Mutating an antibody Fv against a thioredoxin

The binder covers a patch of a Bacteroidota/Chlorobiota group thioredoxin where the end of a helix and the loop after it lie near the C-terminus. Structures and binding effects here are all computed, not observed.

Target: MEEIKSIDKNGLTLGYFSTPDCNVCKTLKPKVKELLGTRYPEVKFLYVDVSNDRELAAQLNVFAVPTLILFADGKESFRMSRFVGLDELGDKIGRIYNLYF

Starting binder: VH: EVQLQESGPSLVKPSQTLSLTCSVTGDSVTRLGWSWIRKFPGNKLEYMGYISRIGNTVYHPSLKSRISITRDTSKNQHYLQLSSVTTEDTATYYCANLRRDYWGEGTLVTVSA VL: DIVLTQSPATLSVTPGDSVSLSCRASQSVSSYLHWYQQKSHESPRLLIKYASTSLSGIPSRFSGSGSGTDFTLSINSVETEDFGMYFCQQGYMYPYTFGGGTKLEIK

Predicted starting complex, target first:
Amino acid sequence: MEEIKSIDKNGLTLGYFSTPDCNVCKTLKPKVKELLGTRYPEVKFLYVDVSNDRELAAQLNVFAVPTLILFADGKESFRMSRFVGLDELGDKIGRIYNLYF
Amino acid sequence: EVQLQESGPSLVKPSQTLSLTCSVTGDSVTRLGWSWIRKFPGNKLEYMGYISRIGNTVYHPSLKSRISITRDTSKNQHYLQLSSVTTEDTATYYCANLRRDYWGEGTLVTVSA
Amino acid sequence: DIVLTQSPATLSVTPGDSVSLSCRASQSVSSYLHWYQQKSHESPRLLIKYASTSLSGIPSRFSGSGSGTDFTLSINSVETEDFGMYFCQQGYMYPYTFGGGTKLEIK
């Protein structure tokens, strides 16, 4: 799964907000990328280290990690923070994905 | 009206690379992702792979070492390459978008010495 | 890979009969199960998407049901144009897979 550097104004992007010292984030990230690669290959993956990009995190009101935000054409569709279940994430992405594509 | 048309050789020798073109008319190839599916003798369908709008590819694991799906957005086409073919690759090959139920007419490719 | 097992392999019927075609998945595909018809010398045609949603222009005699691992395509009062192959396909995760098919033929 290819990582992008900014929120694309077109298509679907899942923003993954993290820090290097977040052990939960490190464990969750590869599972999220696998979910996208196997179920949602049209979704772009954006990784953000909030310790290196505090302005973006503040602009998006990201106050906890992990935080995952799905953007549709650059607009937030939903977010999940802290306790992210992969089944719930997959279901939420699927609802948007199936309508968008 | 969206139309898909497969083109390429109908006969390929073992060990060669099978190359097929899917031409898309009536819509832009960049608006959708595209699949290749083949039907073997005996009516078995196999999903070969997918290229997304953003260029991500997903391939059937059994084909991963031999398959390449690419596109040329300026020509409104996408392509299948399958290397090192054997007689077991004899099939009718379709390009498709499953979500929209778009299918080409299919093209029979026979792999024979 | 998610294996889809269709049964029966062949269904011999008289026009007017009502039939059910089975598709069983090796693991849950939620509702991401689709049904295709393929007649001789034609490309596949989508009949039912997401287990139970009919496509526009599909006769009402076709219906789908099920979720998870067990799915059914029902045809009420088979017509002569319905004979051909029927495939289920899971769209839950890549690689997508097709069932082995059910041949619907005249008795």

Numbering runs sequentially along each chain. Binder residues are marked heavy or light, and unmarked residues are the target's. At the start, CDR-H2 covers P41 and E42, CDR-L3 lies against T38 and R39, and heavy R99, light Y32 and light Y50 converge on N98. Each round mutates the best design so far, the parent.

Round 1. The verdict on heavy Y50F + heavy R53L + light Y50W is sharply reduced predicted binding. In the parent, heavy Y50 hydrogen-bonds to E42, heavy R53 lies against E42 and F101, and light Y50 rests on N98. The variant cannot be placed reliably. Removing a hydroxyl and a positive charge beside acidic E42 may hurt, though no mutation is tested separately.

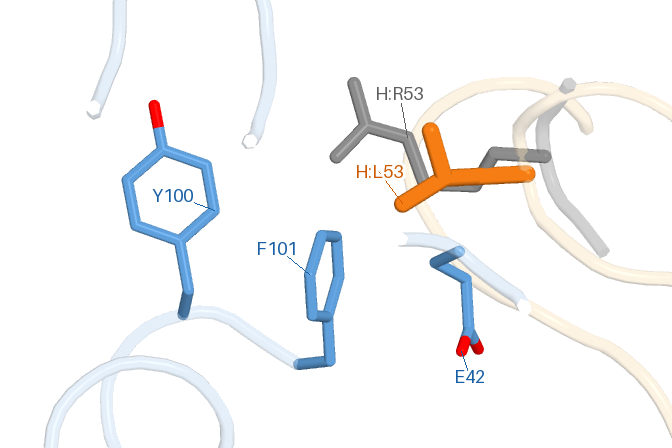
Heavy R53L near E42, Y100 and F101, with the old side chain gray, the new one orange and target residues blue. Only one of the repeated predictions is pictured each time, with dashes for its possible hydrogen bonds; the text counts only contacts that most of the models share.

Round 2. If the binder is given heavy I54N + heavy V58S + light Y50W, it is predicted to bind the target much worse. Heavy I54 and heavy V58 offer nonpolar contact to K44 and P41, and both become polar, while the ring against N98 grows. No dependable pose emerges. Light Y50W is shared with round 1, which makes it a suspect without proving it responsible.

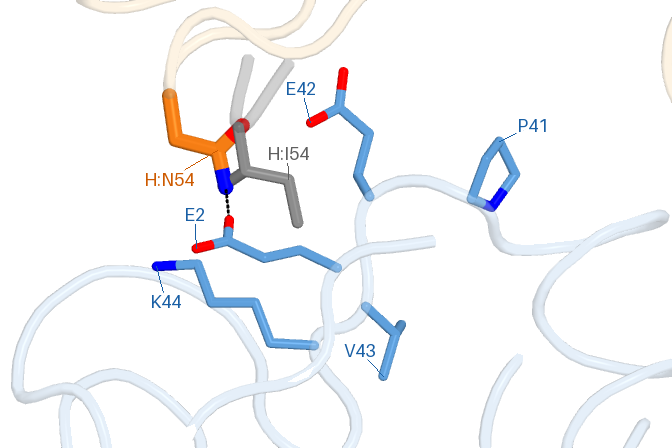
Heavy I54N with E2, P41, E42 and K44.

Round 3. Here's the takeaway for light Y94L: predicted binding improves. Like the tyrosine, leucine packs against T38 and P41 and keeps a backbone-to-backbone hydrogen bond with T38. The contacts do not explain the gain, though an aliphatic side chain may fit this spot more comfortably. This variant becomes the parent.

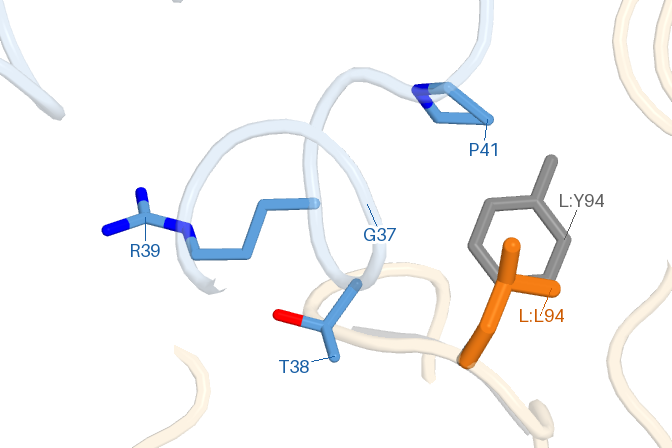
Light Y94L beside T38, R39 and P41.

Round 4. Checked light L94V in silico; looks like a binder downgrade. Valine retains the backbone bond and the packing at T38 but loses P41. One carbon shorter than leucine, it seems unable to reach the proline ring that both leucine and tyrosine touch. Leucine stays.

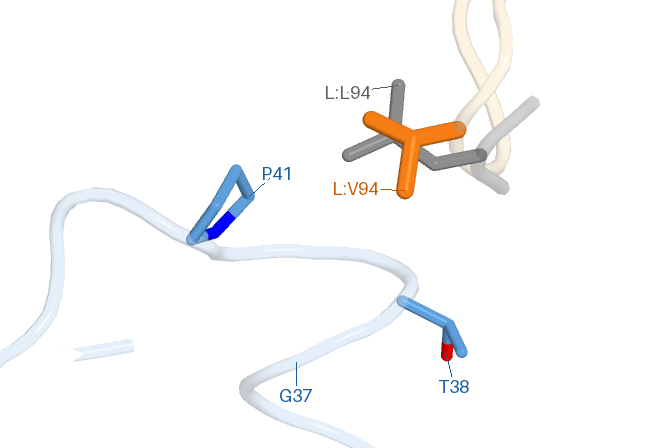
Light L94V beside G37, T38 and P41.

Round 5. The verdict on heavy S52T + heavy R99H + light M93R is essentially unchanged predicted binding. Heavy T52 packs against P41 and E42, which serine only grazes in this parent. Heavy Y50 also gains packing with E42, and heavy I54 with E2. However, heavy H99 gives up arginine's hydrogen bond to the N98 backbone and just brushes F101, while light R93 trades methionine's packing on T38 for glancing contact with T38 and R39. Gains and losses may cancel, and the parent stands.

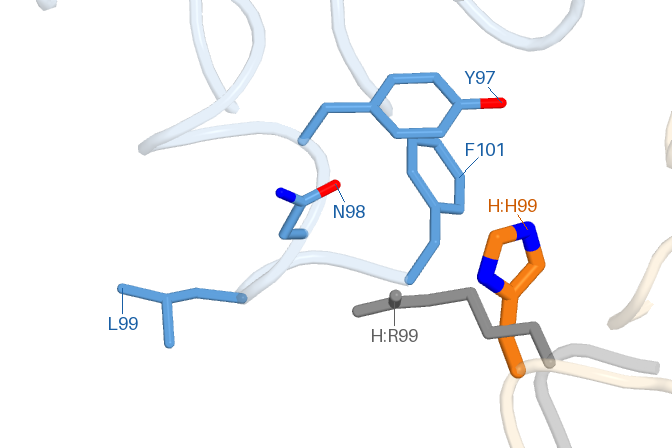
Heavy R99H near Y97, N98 and F101.

Round 6. With heavy S52Y + light Y92K + light L94V, the binder is expected to bind far worse. Light Y92 packs against R39 and hydrogen-bonds to it, whereas lysine would bring a like charge. Heavy position 52 also gains a bulky ring, and light V94 is already unfavorable alone. The prediction settles on no clear arrangement, so these costs cannot be apportioned.

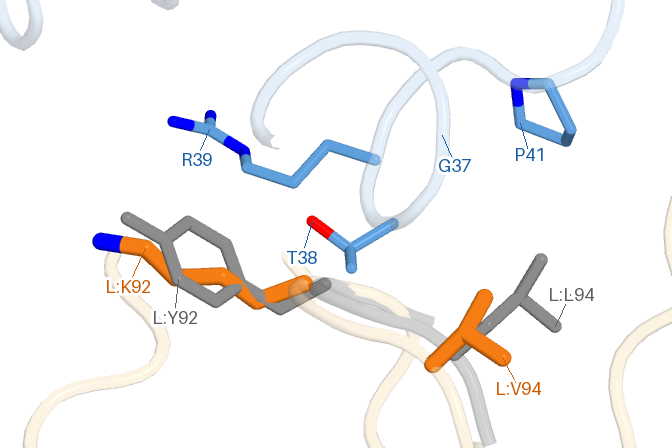
Light Y92K + light L94V laid onto the parent's pose, near T38, R39 and P41.

Round 7. The takeaway for heavy R99H alone is that predicted binding deteriorates. The hydrogen bond to the N98 backbone disappears, leaving faint contact with Y97, N98 and F101. Histidine probably lacks the reach of arginine's long, flexible donor. This suggests that one or both of the other mutations in round 5 offset a real cost.

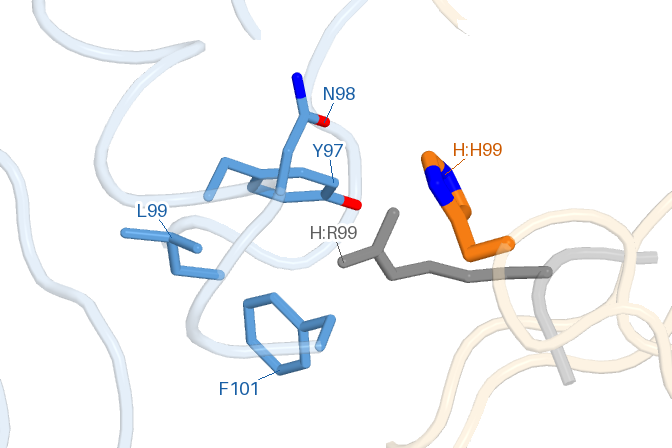
Heavy R99H with Y97, N98, L99 and F101.

Round 8. Checked heavy R100I + light Y50H + light L94F in silico; looks like a major downgrade. Heavy R100 only skims F101, but light Y50 both packs against N98 and hydrogen-bonds to it, and light L94 spans T38 and P41. With no trustworthy pose, it is unclear whether the lost charge, the shorter histidine or the bulkier phenylalanine matters most.

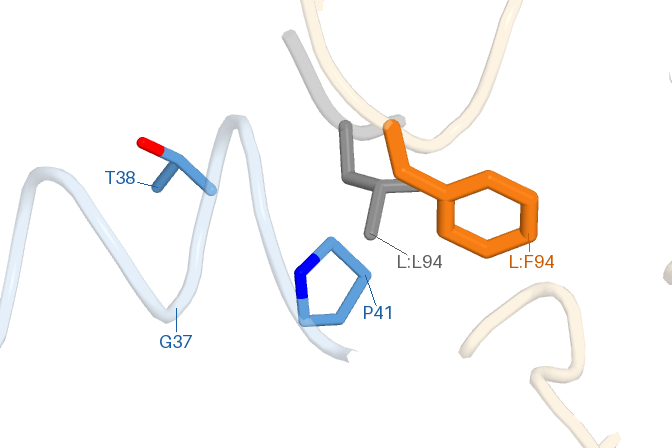
Light L94F near G37, T38 and P41.

Round 9. For heavy R99E + light Y32K + light Y50T, the verdict is greatly reduced predicted binding. All three original side chains hydrogen-bond to N98, and both tyrosines also pack against it. The variant finds no convincing placement, plausibly because this whole cluster goes at once. Glutamate, in particular, cannot normally donate a hydrogen bond as arginine does.

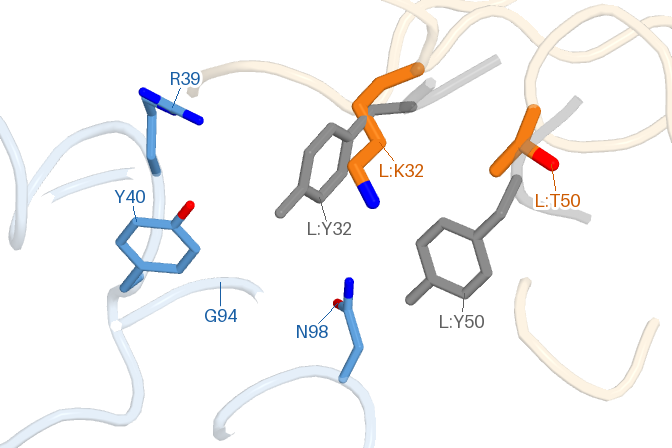
Light Y32K + light Y50T near R39, Y40, G94 and N98.

Round 10. Given heavy S52K + heavy R99F + light Y32Q, the binder is predicted to bind much more weakly. Phenylalanine has no side-chain donor for N98, and glutamine lacks the ring that light Y32 lays against it. Lysine might seem a match for E42, but it is far longer than the serine it replaces. The pose is too uncertain to check these ideas.

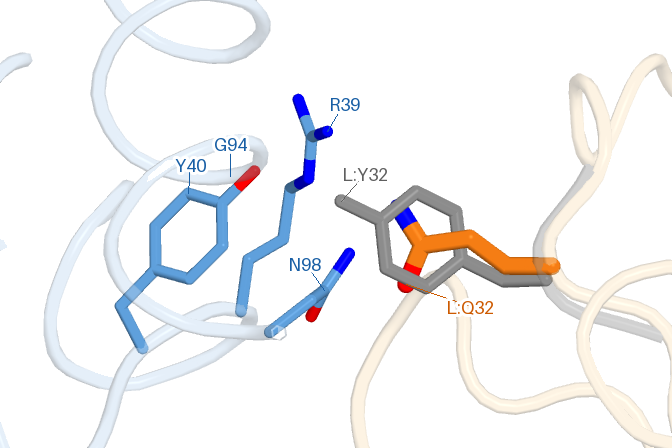
Light Y32Q laid onto the parent's pose, near R39, Y40, G94 and N98.

Round 11. Here's the takeaway for heavy S52F + heavy R99H + light Y92F: predicted binding deteriorates steeply. Light F92 lacks the hydroxyl available to R39, and heavy F52 puts a large ring where serine skirts P41 and E42. No reliable complex results. Heavy R99H costs less alone, so the other mutations probably add to the loss.

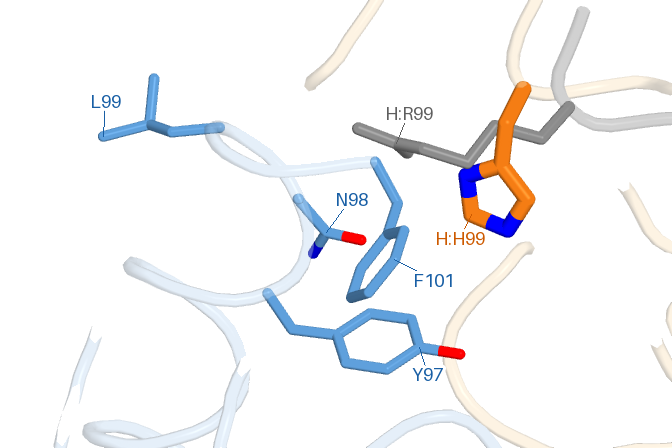
Heavy R99H beside Y97, N98 and F101.

Round 12. In silico, heavy R99Y looks like a severe downgrade. This single mutation replaces the arginine bonded to the N98 backbone and is enough to leave the pose unresolved. Although Y97 and F101 are aromatic, a ring here seems a poor substitute for a flexible, charged donor, as histidine also suggests.

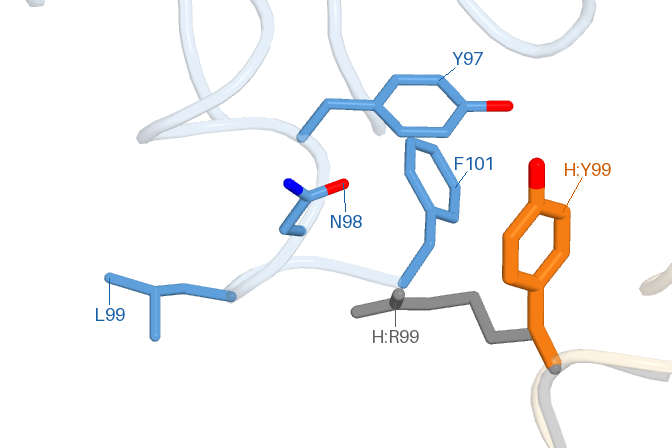
Heavy R99Y laid onto the parent's pose, near Y97, N98 and F101.

Round 13. The verdict on heavy S52K + light Y92N + light M93L is much weaker predicted binding. The mutations remove the ring against R39, swap the methionine on T38 for a branched side chain, and again place lysine by P41 and E42. New contacts cannot be read with confidence. Lost packing along CDR-L3 and crowding in CDR-H2 are both plausible causes.

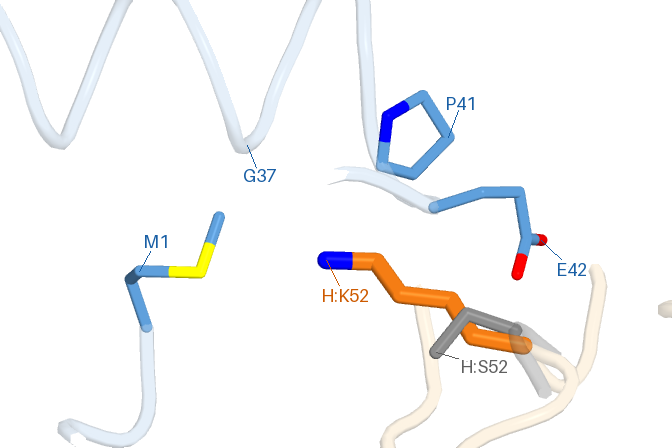
Heavy S52K laid onto the parent's pose, near M1, G37, P41 and E42.

Round 14. If the binder is given heavy S52L + light Y32N + light M93T, it is predicted to bind worse. Heavy L52 packs against P41 and E42, and heavy I54 picks up E2, but heavy Y50 loses P41. Light N32 makes no lasting target contact, forfeiting tyrosine's bond and packing at N98, and light T93 only grazes T38 and R39. The shorter light-chain residues appear to give up more than the leucine adds.

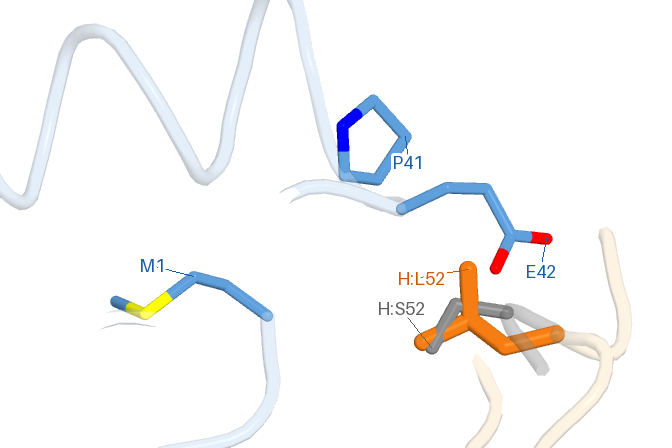
Heavy S52L beside M1, P41 and E42.

Round 15. The takeaway for heavy G33W + light Y32G + light Y50W is that predicted binding falls sharply. Heavy G33 lies just within touch of E42, where tryptophan may not fit. Both tyrosines holding N98 are also replaced, one by a residue with no side chain. The variant has no credible pose, so the cause remains unassigned.

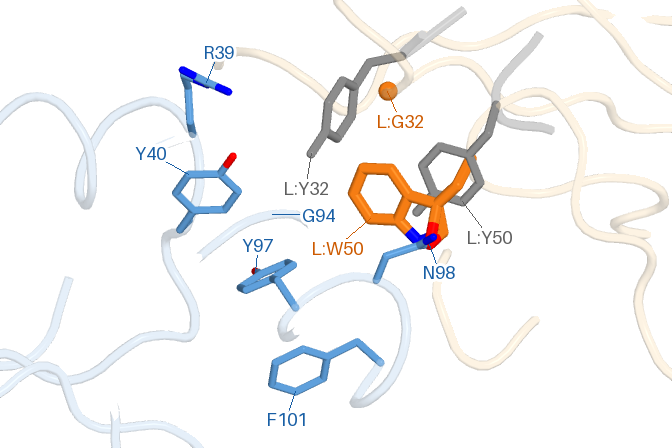
Light Y50W + light Y32G near R39, Y97, N98 and F101.

Round 16. Checked heavy S52T + heavy I54S + light Y92F in silico; looks like a major upgrade. Threonine's extra methyl group accompanies firmer packing on P41 and E42, as in round 5. Heavy S54 exchanges isoleucine's slight touch on K44 for a hydrogen bond to E2, a natural partner for a hydroxyl. Heavy N56 gains packing with E2, and heavy Y50 with E42. Light F92 loses the hydrogen bond to R39 but still packs there, suggesting that the ring matters more than the hydroxyl. No mutation can take sole credit, and all three are kept.

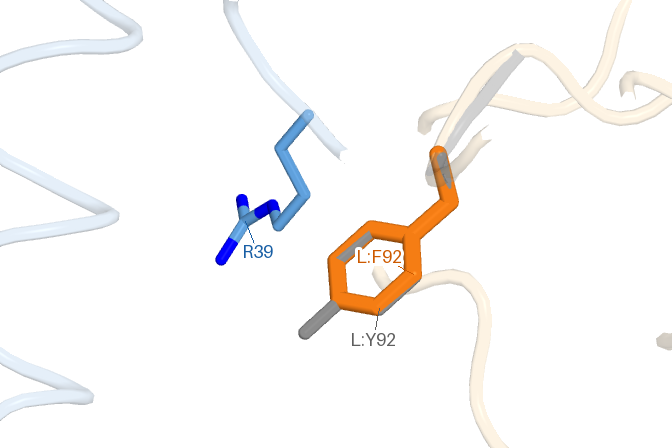
Light Y92F beside R39.

The best design overall is that of round 16, carrying heavy S52T + heavy I54S + light Y92F + light Y94L. It is predicted to bind far better than the start, with a confidently modelled interface.

Final binder: VH: EVQLQESGPSLVKPSQTLSLTCSVTGDSVTRLGWSWIRKFPGNKLEYMGYITRSGNTVYHPSLKSRISITRDTSKNQHYLQLSSVTTEDTATYYCANLRRDYWGEGTLVTVSA VL: DIVLTQSPATLSVTPGDSVSLSCRASQSVSSYLHWYQQKSHESPRLLIKYASTSLSGIPSRFSGSGSGTDFTLSINSVETEDFGMYFCQQGFMLPYTFGGGTKLEIK

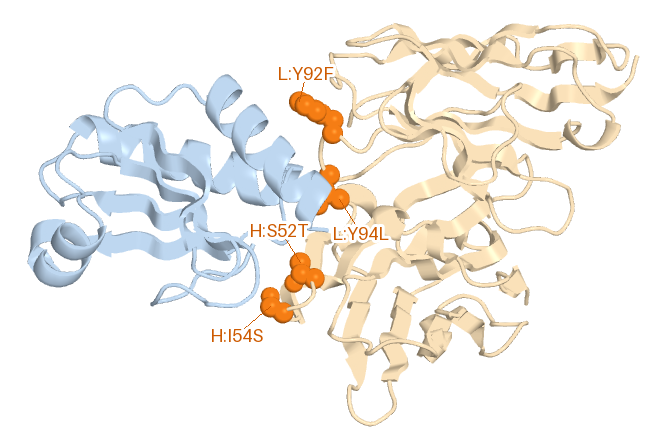
The final complex, with the target pale blue, the binder pale orange and side chains that differ from the start as orange spheres.

Around P41, E42 and E2, the predictions favor compact hydroxyl side chains, threonine at heavy 52 and serine at heavy 54, though their benefit appears only in combination. Next to them, heavy Y50 hydrogen-bonds to E42 and heavy R53 forms a salt bridge with it. Along T38 to P41, they favor nonpolar packing: a ring at light 92 for R39, methionine at light 93 for T38, and leucine at light 94 to reach P41 while its backbone bonds to T38.

At the C-terminal end, the predictions favor keeping heavy R99, which bonds to N98 and packs against Y97 and F101, along with light Y32 and light Y50, which each give N98 a ring and a hydrogen bond. The clearest things to avoid are histidine or tyrosine at heavy 99 and valine at light 94. Aromatics or lysine at heavy 52, and replacements for either of those light-chain tyrosines, also look unfavorable, but are tested only alongside other mutations.